# Redesigning a minibinder against a dipeptide epimerase

The target is a dipeptide epimerase from Hyphomonadaceae.

Target sequence: MRVSQKSWPLKQPLKFAFAELHSIDVLTVELDSGAARGRGEGIGVFFHGDNPEKGAIELAAFEKGFGSQVAVEAALGGLKSYAARNALDCALWDLRCKEASTSIHEMIGAPAGTIQTFQTISLDAPGAMAAAAEKVTGPRLKLKVDAPRIVDQVRAVRQVRGDAILMADANQDLSFERLREVAPALAKLNLIMLEQPLTAGEDADLAGFQSPIPLCADESCFTVSALEGLAGLYDAVNIKLDKTGGLTGALALLAEARRLGFDVLVGCMAGTSLSMAPALALATMCDFADLDGPLLLADDYDNAARYVDGTVYPPPKEFWG

Starting binder: GGLPDTPFIRAILEVMEEIKENDPDLYDNGISTPELREKQVAKNKKLYEKFDAAIEELKEARS

Structure prediction before any mutation:
């Protein structure tokens, strides 16, 4: 097992209510089995204190504790880091595809094809967000919003992009009272979905609220075990492989979300095409995708995913899967 | 609808409770001890035994 870290610069600073990022740090795991090689990338959940460095330390300590003969698959059960679990699980999926001379699409039955992705408009003043939205050539926009300005932000973008499908992400910034106050106006602006309006852990405040717009859980929905408590509160869930600990957990979450009647958005913590590839394979079975991470980076791998006006062309199976 | 019926999807559905038991959120106290890691490794083996069986089923279908 080879473990590495890299910092990928952003084209522009990524701004949201709680942070400003200038680069995306990634953890990469590579596995060999004879002539076959598998690889995976994890970013982690930085606001939960997880990152690529902690993931790398944990993987190194795990190898020493069990020696070189420990089955890599069993190692996943001992990892705490979301970054480490995601990178290792996705590396194992890639390795299995290569060893069996098959594709990820054959293994999980996911149709091959292009993906329609939302493209992010960063949190800003309403006029600045409208100006940014005019520059995006794709038909699907995800607006980063805040509690004081959400209606003005959505209205400003809608006025210049009457053609677009709009969703918004509040990143836990609304109170329930504020949500109730603004939701009718957002519905009149044809907002198709509002992501994570409330603080994670305060979702019970949604009980009995008949929202005029669909609500999507992100920070409140990490893994399949969260879904029972979200039924009747949210209409959709956001699946991120950095939350589920890889593709295995993401497939389990998707299966249970469909059984419980949730719509599914597949998202990312931003990253290169290496972390997008397993998410893109999952995306052909989802209702929506928000997999624009590589568009935010100044660079990516050779033979990476290609982005054309909101359409994503996945990397070839030689790259991953 | 449901997910496609493949050996790997069947394996995931069969071990849904084991997947829940390997949930990263179960480490919310922030402590990873050798004993906790060994316990989680043992649970995770059940999951990957099903994946090994799914790979053999795929190979047999090709022969």
């Amino acid at each position: 097992m080879r473990v590495s870290q890299k910092s990928w610069p952003l084209k522009q600073p990524l701004k949201f209510a709680f942070a400003e990022l200038h680069s995306i740090d990634v953890l990469t795991v590579e596995l060999d089995s004879g002539a076959a090689r598998g690889r995976g990338e994890g970013i982690g959940v930085f606001f939960h204190g997880d990152n690529p460095e902690k993931g790398a330390i944990e993987l190194a300590a795990f190898e020493k504790g069990f020696g070189s003969q420990v089955a890599v698959e069993a190692a996943l059960g001992g990892l705490k880091s979301y970054a480490a679990r995601n990178a290792l699980d996705c590396a194992l999926w890639d390795l299995r595809c290569k060893e069996a001379s098959t594709s990820i699409h054959e293994m999980i039955g996911a149709p091959a094809g292009t993906i329609q992705t939302f493209q992010t408009i960063s949190l800003d003043a309403p006029g600045a967000m409208a100006a940014a939205a005019e520059k995006v050539t794709g038909p699907r926009l995800k607006l980063k919003v805040d509690a004081p300005r959400i209606v003005d932000q959505v209205r400003a973008v809608r006025q210049v992009r009457g053609d677009a499908i709009l969703m918004a992400d509040a990143n836990q910034d609304l109170s329930f009272e504020r949500l109730r106050e603004v939701a009718p106006a957002l519905a009149k602006l044809n907002l198709i979905m509002l992501e994570q309006p409330l603080t994670a852990g305060e979702d019970a405040d949604l009980a009995g609220f008949q929202s005029p717009i669909p609500l999507c859980a992100d920070e409140s929905c990490f893994t399949v075990s969260a879904l029972e408590g979200l039924a009747g509160l949210y209409d959709a869930v956001n699946i991120k492989l950095d939350k589920t600990g890889g593709l295995t957990g993401a497939l389990a979450l998707l299966a249970e979300a469909r059984r419980l009647g949730f719509d599914v958005l597949v998202g990312c913590m931003a990253g290169t095409s290496l972390s997008m590839a397993p998410a893109l394979a999952l995306a052909t079975m989802c209702d929506f995708a928000d997999l624009d991470g590589p568009l935010l980076l100044a660079d990516d791998y050779d033979n990476a995913a290609r982005y054309v006006d909101g359409t994503v062309y996945p990397p070839p199976k030689e790259f991953w899967g | 609808g449901g997910l496609p019926d493949t050996p790997f999807i069947r394996a995931i559905l069969e071990v849904m409770e084991e997947i829940k038991e390997n949930d990263p959120d179960l480490y919310d106290n922030g402590i990873s001890t050798p004993e906790l890691r060994e316990k989680q490794v043992a649970k995770n083996k059940k999951l990957y035994e099903k994946f090994d069986a799914a790979i053999e089923e795929l190979k047999e279908a090709r022969s």

All structures and outcomes here come from computational prediction, and none from measurement.

## Trial 1

Where does the binder variant D23->F land relative to the starting design?

Result: Far below it in the prediction. Binder D23 sits in a loop and has no steady contact with the target, yet with phenylalanine there the complex cannot be modelled with confidence. The contacts do not explain this, though the aspartate may help shape the loop.

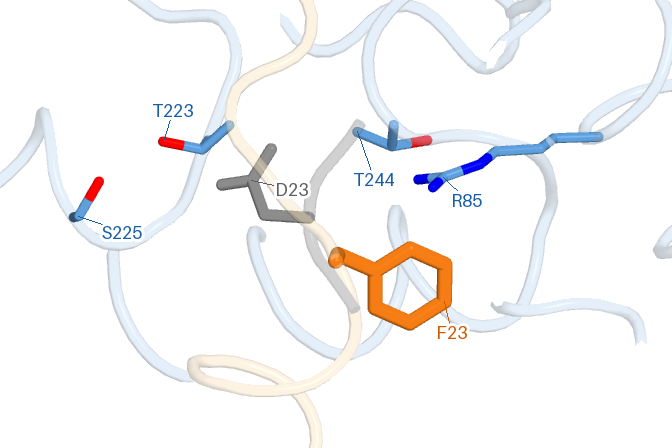
D23->F near target R85, T223, S225 and T244, with the old side chain in gray, the new one in orange and target residues in blue. In every panel, a dashed line is a polar contact in that particular model; a bond that most other predictions lack is treated as absent in the text.

## Trial 2

Do F8->Y and P24->A together tend to improve or spoil predicted binding?

Result: They tend to spoil it, by a wide margin. In the binder's first helix, F8 rests against target W93 and M107, whereas tyrosine touches W93 and R96. Position 24, in the second helix, has no steady partner before or after. Binder L58 picks up target M107, but binder N44 and R62 lose their hydrogen bonds to the target's E73 backbone and T102, respectively. A hydroxyl may fit poorly in this greasy patch, or the proline may matter to the fold; the pair cannot tell us which.

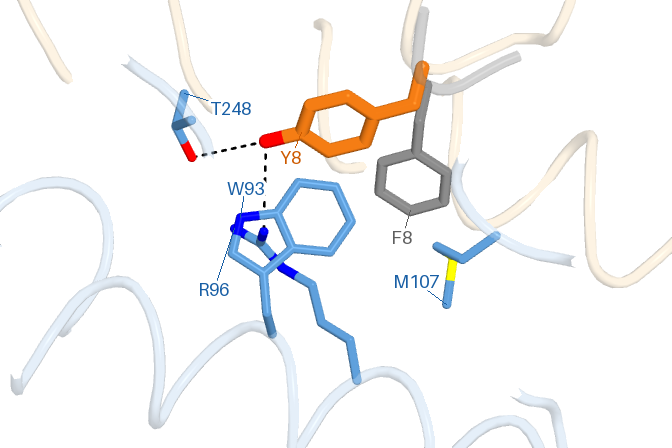
F8->Y beside target W93, R96, M107 and T248.

## Trial 3

How is a variant with Q40->H and F51->Y predicted to bind, compared with the best design so far?

Result: Much more weakly. Both positions lie in the binder's third helix, where Q40 lies against target G77 and F51 against target W93. The variant has no reliable placement, so we cannot read its new contacts or assign the damage to either replacement.

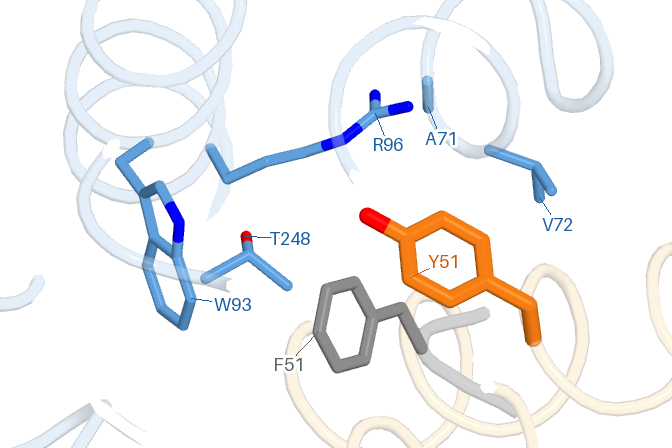
F51->Y with target A71, V72, W93, R96 and T248.

## Trial 4

Is the binder likely to gain or lose affinity with P24->E and E38->Q?

Result: It is predicted to lose a great deal. Neither binder P24, in the second helix, nor E38, in the third, holds a steady contact, yet the variant's position on the target becomes uncertain. Both pairs that remove P24 have fared badly. That could reflect a structural role for its rigid ring, but neither trial isolates it.

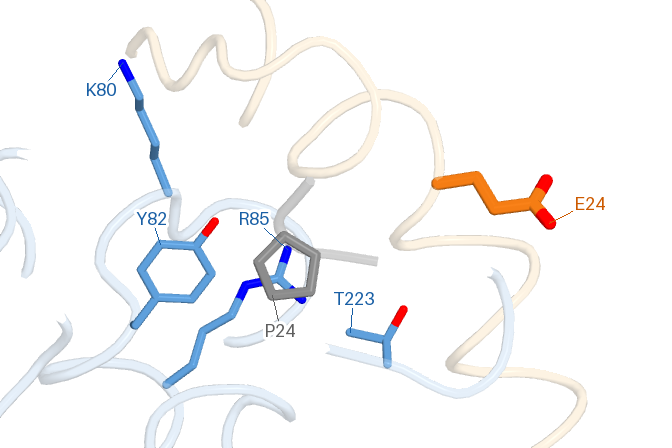
P24->E, laid onto the earlier design's pose, near target K80, Y82, R85 and T223.

## Trial 5

Does I12->W disrupt the binder's modelled association with the target?

Result: Yes, severely. From the first helix, binder I12 nestles against target L251 and A252. With tryptophan, no convincing arrangement of the two proteins emerges. Both side chains are hydrophobic, so the likely trouble is shape: a broad double ring may not fit where the compact isoleucine does.

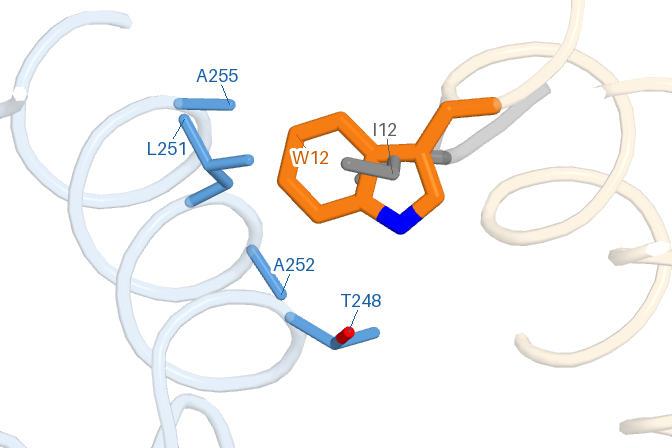
I12->W facing target T248, L251, A252 and A255.

## Trial 6

Where does F51->R land relative to the best design so far?

Result: Its prediction falls far below. The replacement removes the third-helix ring that meets target W93, and the binder no longer docks with any certainty. A flexible, charged side chain probably cannot reproduce the fit of phenylalanine, and the positive charge of nearby target R96 may add to the cost.

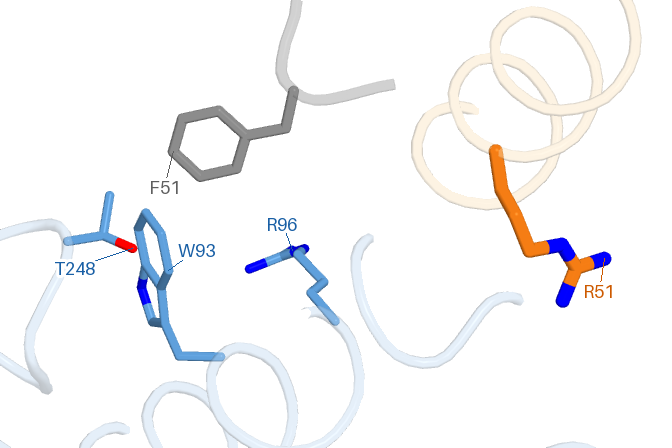
F51->R, laid onto the earlier design's pose, with target W93, R96 and T248.

## Trial 7

Does F51->L tend to improve or spoil predicted binding?

Result: It tends to spoil it badly. Leucine keeps this third-helix position nonpolar, but the model still cannot settle on a complex. Greasiness alone seems insufficient: the contact with target W93 probably depends on the size and flat face of phenylalanine.

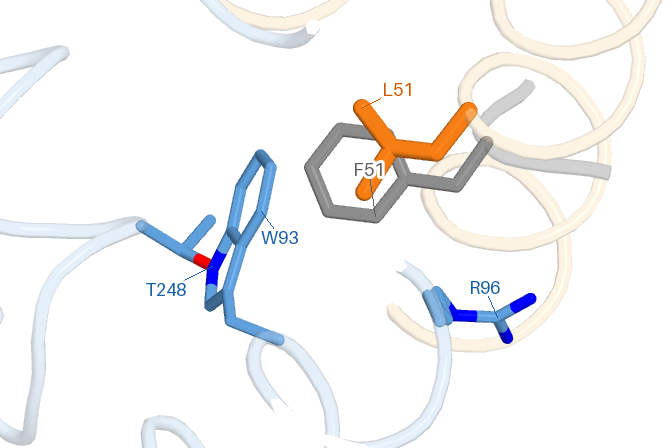
F51->L next to target W93, R96 and T248.

## Trial 8

How does the I12->M variant bind in the model, compared with the best design so far?

Result: More weakly. Methionine still reaches target L251 and A252 from the first helix. Elsewhere, binder N29 gains contact with target R85 and a hydrogen bond to the T244 backbone, while binder N44 loses its bond to the target's E73 backbone. Keeping the same neighbours need not preserve the fit. Taken with the tryptophan result, this suggests a preference for isoleucine's short, branched shape.

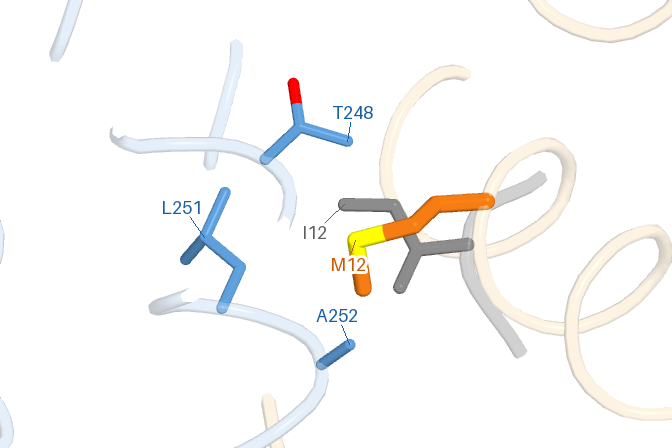
I12->M against target T248, L251 and A252.

## Trial 9

Are Y27->R and F51->W likely to gain or lose affinity for the binder?

Result: A large loss is predicted. Binder Y27, in the second helix, only grazes target R85, while F51 leans on target W93. The variant yields no trustworthy complex. Arginine could repel R85, and tryptophan could be too bulky beside W93, but their effects cannot be separated.

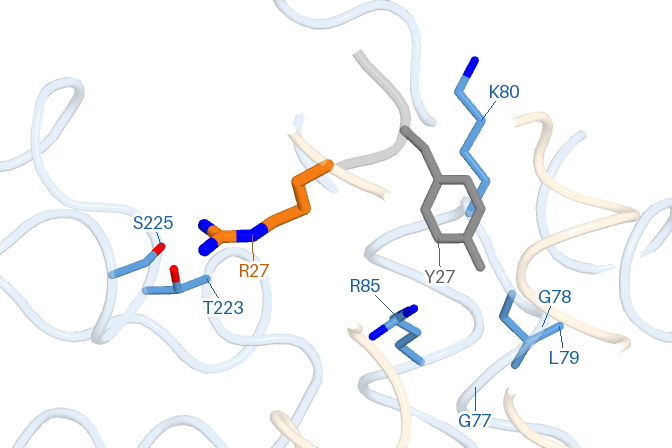
Y27->R, laid onto the earlier design's pose, near target residues including K80, R85, T223 and S225.

## Trial 10

Does D23->N disrupt the predicted association?

Result: Yes, heavily. Asparagine nearly matches the shape of this loop aspartate, yet the binder's placement again becomes unreliable. There is no steady target contact to lose. Since both phenylalanine and asparagine fare badly, the negative charge may matter, either within the binder or through longer-range attraction to target R85.

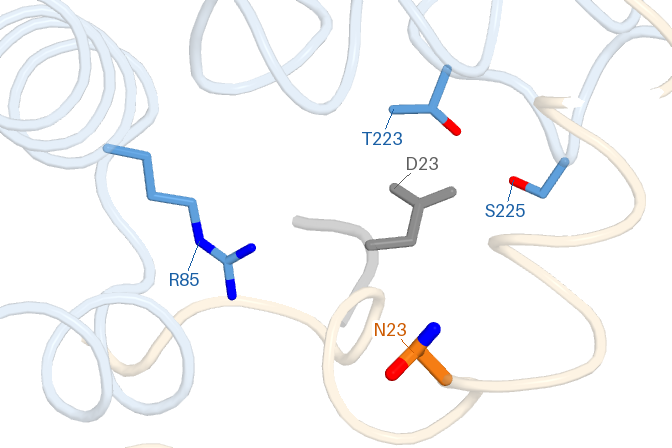
D23->N, laid onto the earlier design's pose, near target R85, T223 and S225.

## Trial 11

Where does L13->Y land relative to the best design so far?

Result: On par in the prediction, so it is not kept. Binder L13, in the first helix, just brushes target A255, and tyrosine makes fuller contact with it. There appears to be room for a ring, but covering more of one small alanine seems to earn little.

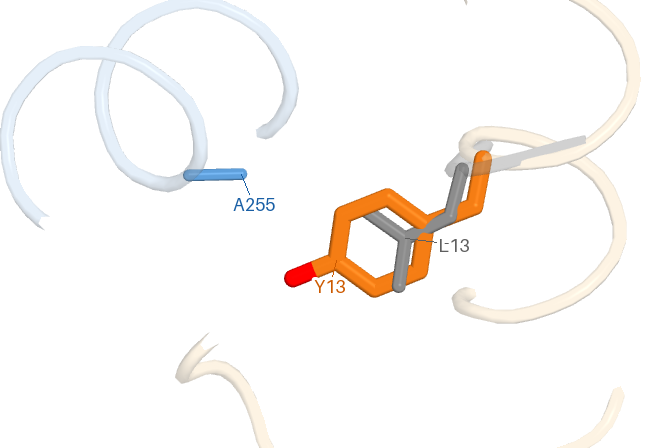
L13->Y beside target A255.

## Trial 12

Does N22->D tend to improve or spoil predicted binding?

Result: It seems to do neither, and N22 stays. At the end of the binder's first helix, asparagine has no steady partner, while aspartate forms a salt bridge with target R85. The charges match, but the attraction may only repay the cost of drawing both groups away from water.

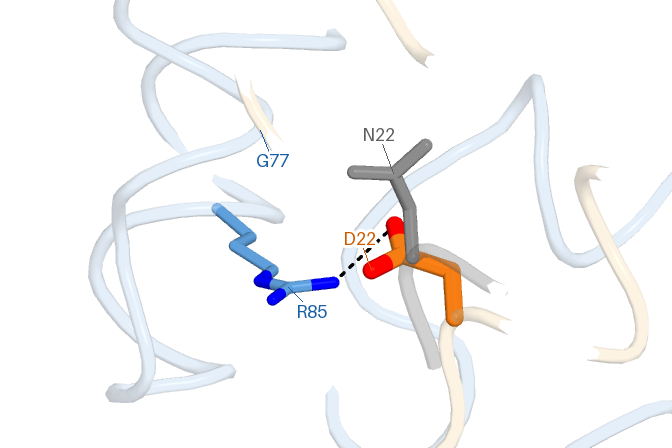
N22->D with target G77 and R85.

## Trial 13

How is F51->V expected to bind, compared with the best design so far?

Result: Far more weakly. The model finds no dependable way to seat the variant. Valine is probably too short to replace the ring against target W93, and it is less suited to a helix. Arginine, leucine and valine have now each fared badly alone here, which points to a specific need for phenylalanine's shape.

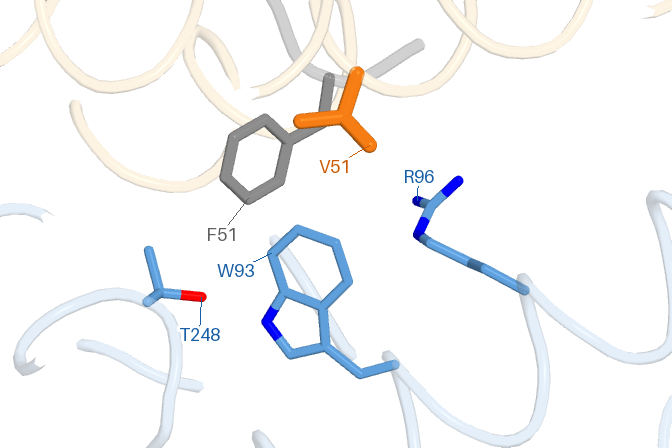
F51->V opposite target W93, R96 and T248.

## Trial 14

Is R37->Q likely to gain or lose affinity for the target?

Result: It is predicted to gain, and this becomes the best design so far. In the binder's third helix, R37 lies against target F62 and G78. Glutamine gives up F62 and forms a hydrogen bond to the G78 backbone. Binder Q40 also gains a hydrogen bond to target R85, although binder E17 comes near the like-charged target E256.

Glycine leaves its backbone accessible, which plausibly suits a neutral amide. Removing a positive charge near target K80 may help too.

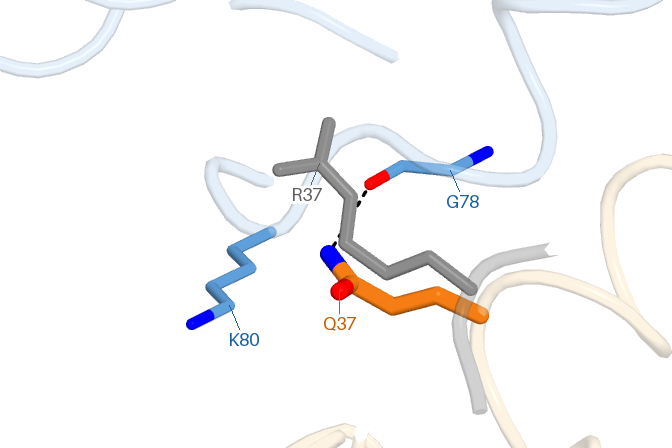
R37->Q near target G78 and K80, with the old binder laid onto the new pose.

## Trial 15

With Q37 in place, do K43->Y and I55->E disrupt the modelled association?

Result: No, they strongly promote it, and both join Q37 in the best design so far. Both lie in the third helix. Position 43 has no steady target contact as lysine or tyrosine. Binder I55 simply rests on target R96, whereas glutamate forms a salt bridge with it and also touches target A100.

Elsewhere, binder F8 gains contact with target R96, and binder I31 with target G78 and K80. Binder I12 and K20 lose contact with target W93 and V224, respectively, and the like-charge pairing of binder E17 with target E256 disappears. Answering R96 with an opposite charge is an attractive explanation, but neither replacement is tested alone, so the credit belongs to the pair.

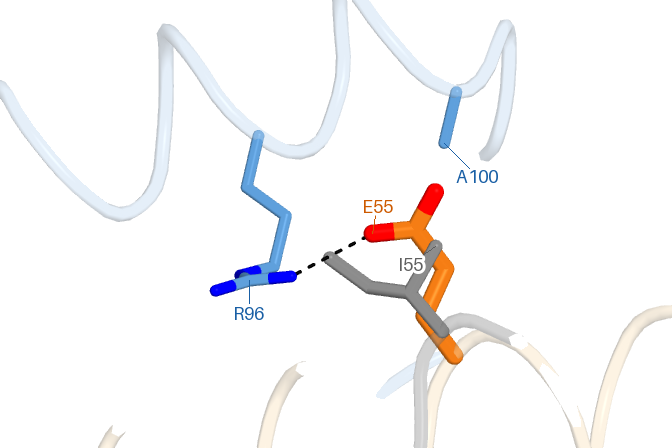
I55->E beside target R96 and A100.

## Trial 16

Where does N44->Y land relative to the best design so far?

Result: About level in the prediction, so it is not carried forward. From the third helix, binder N44 donates a hydrogen bond to the target's E73 backbone and touches A74 and G77. Tyrosine instead lies against target L76 and G77. Binder Q40 gains a bond to the G77 backbone, while binder V41 loses target A75. The gains and losses appear to cancel.

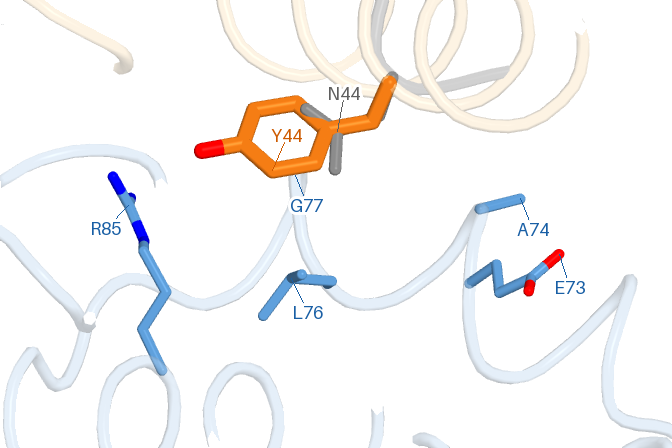
N44->Y among target E73, A74, L76, G77 and R85.

## Trial 17

Does M16->H tend to improve or spoil predicted binding?

Result: Apparently neither, and M16 is retained. This first-helix methionine only skims target V224 and A252, while histidine sits more fully against both. Binder I12 regains target W93, and binder K20 forms salt bridges with target E228 and E256, but binder Y27 loses its backbone hydrogen bond to target S225. Once more, added contacts need not raise predicted affinity.

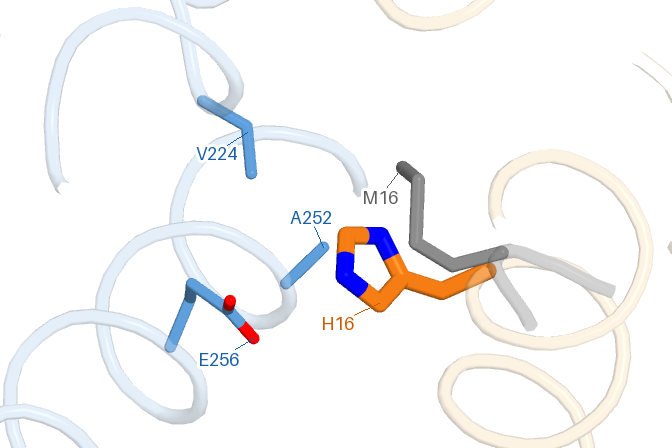
M16->H near target V224, A252 and E256.

## What this target wants from a binder

The best design overall carries R37->Q, K43->Y and I55->E. It is predicted to bind far better than the start, with a confidently modelled interface.

Final binder: GGLPDTPFIRAILEVMEEIKENDPDLYDNGISTPELQEKQVAYNKKLYEKFDAAEEELKEARS

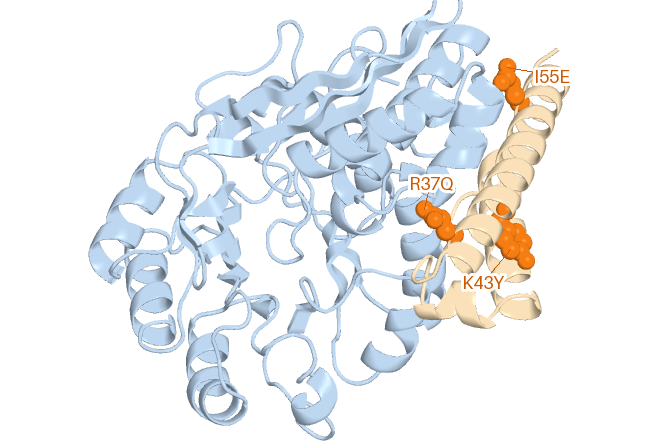
The final complex, with the target in pale blue, the binder in pale orange and the side chains that differ from the start as orange spheres.

The predictions favor a closely fitted hydrophobic core. Binder F8 and F51 meet target W93, while I9 and I12 meet target L251, with L3 and P4 extending the nonpolar contact. Phenylalanine at 51 and isoleucine at 12 outperform every alternative tried, so similar greasiness is a poor reason to replace them.

Around this core, the predictions favor polar groups matched to their partners. A neutral amide at binder 37 bonds to the target's G78 backbone, and V41, N44 and Y48 line the neighbouring target helix. Acidic D52 and E55 face target R96, with E55 supported only in company with Y43. Binder R62 pairs with target E106.

The predictions argue against removing the charge of D23 and, less certainly, against replacing P24, although neither steadily touches the target. Binder positions 13, 16, 22 and 44 tolerate the replacements tried, but those new contacts bring no clear predicted gain.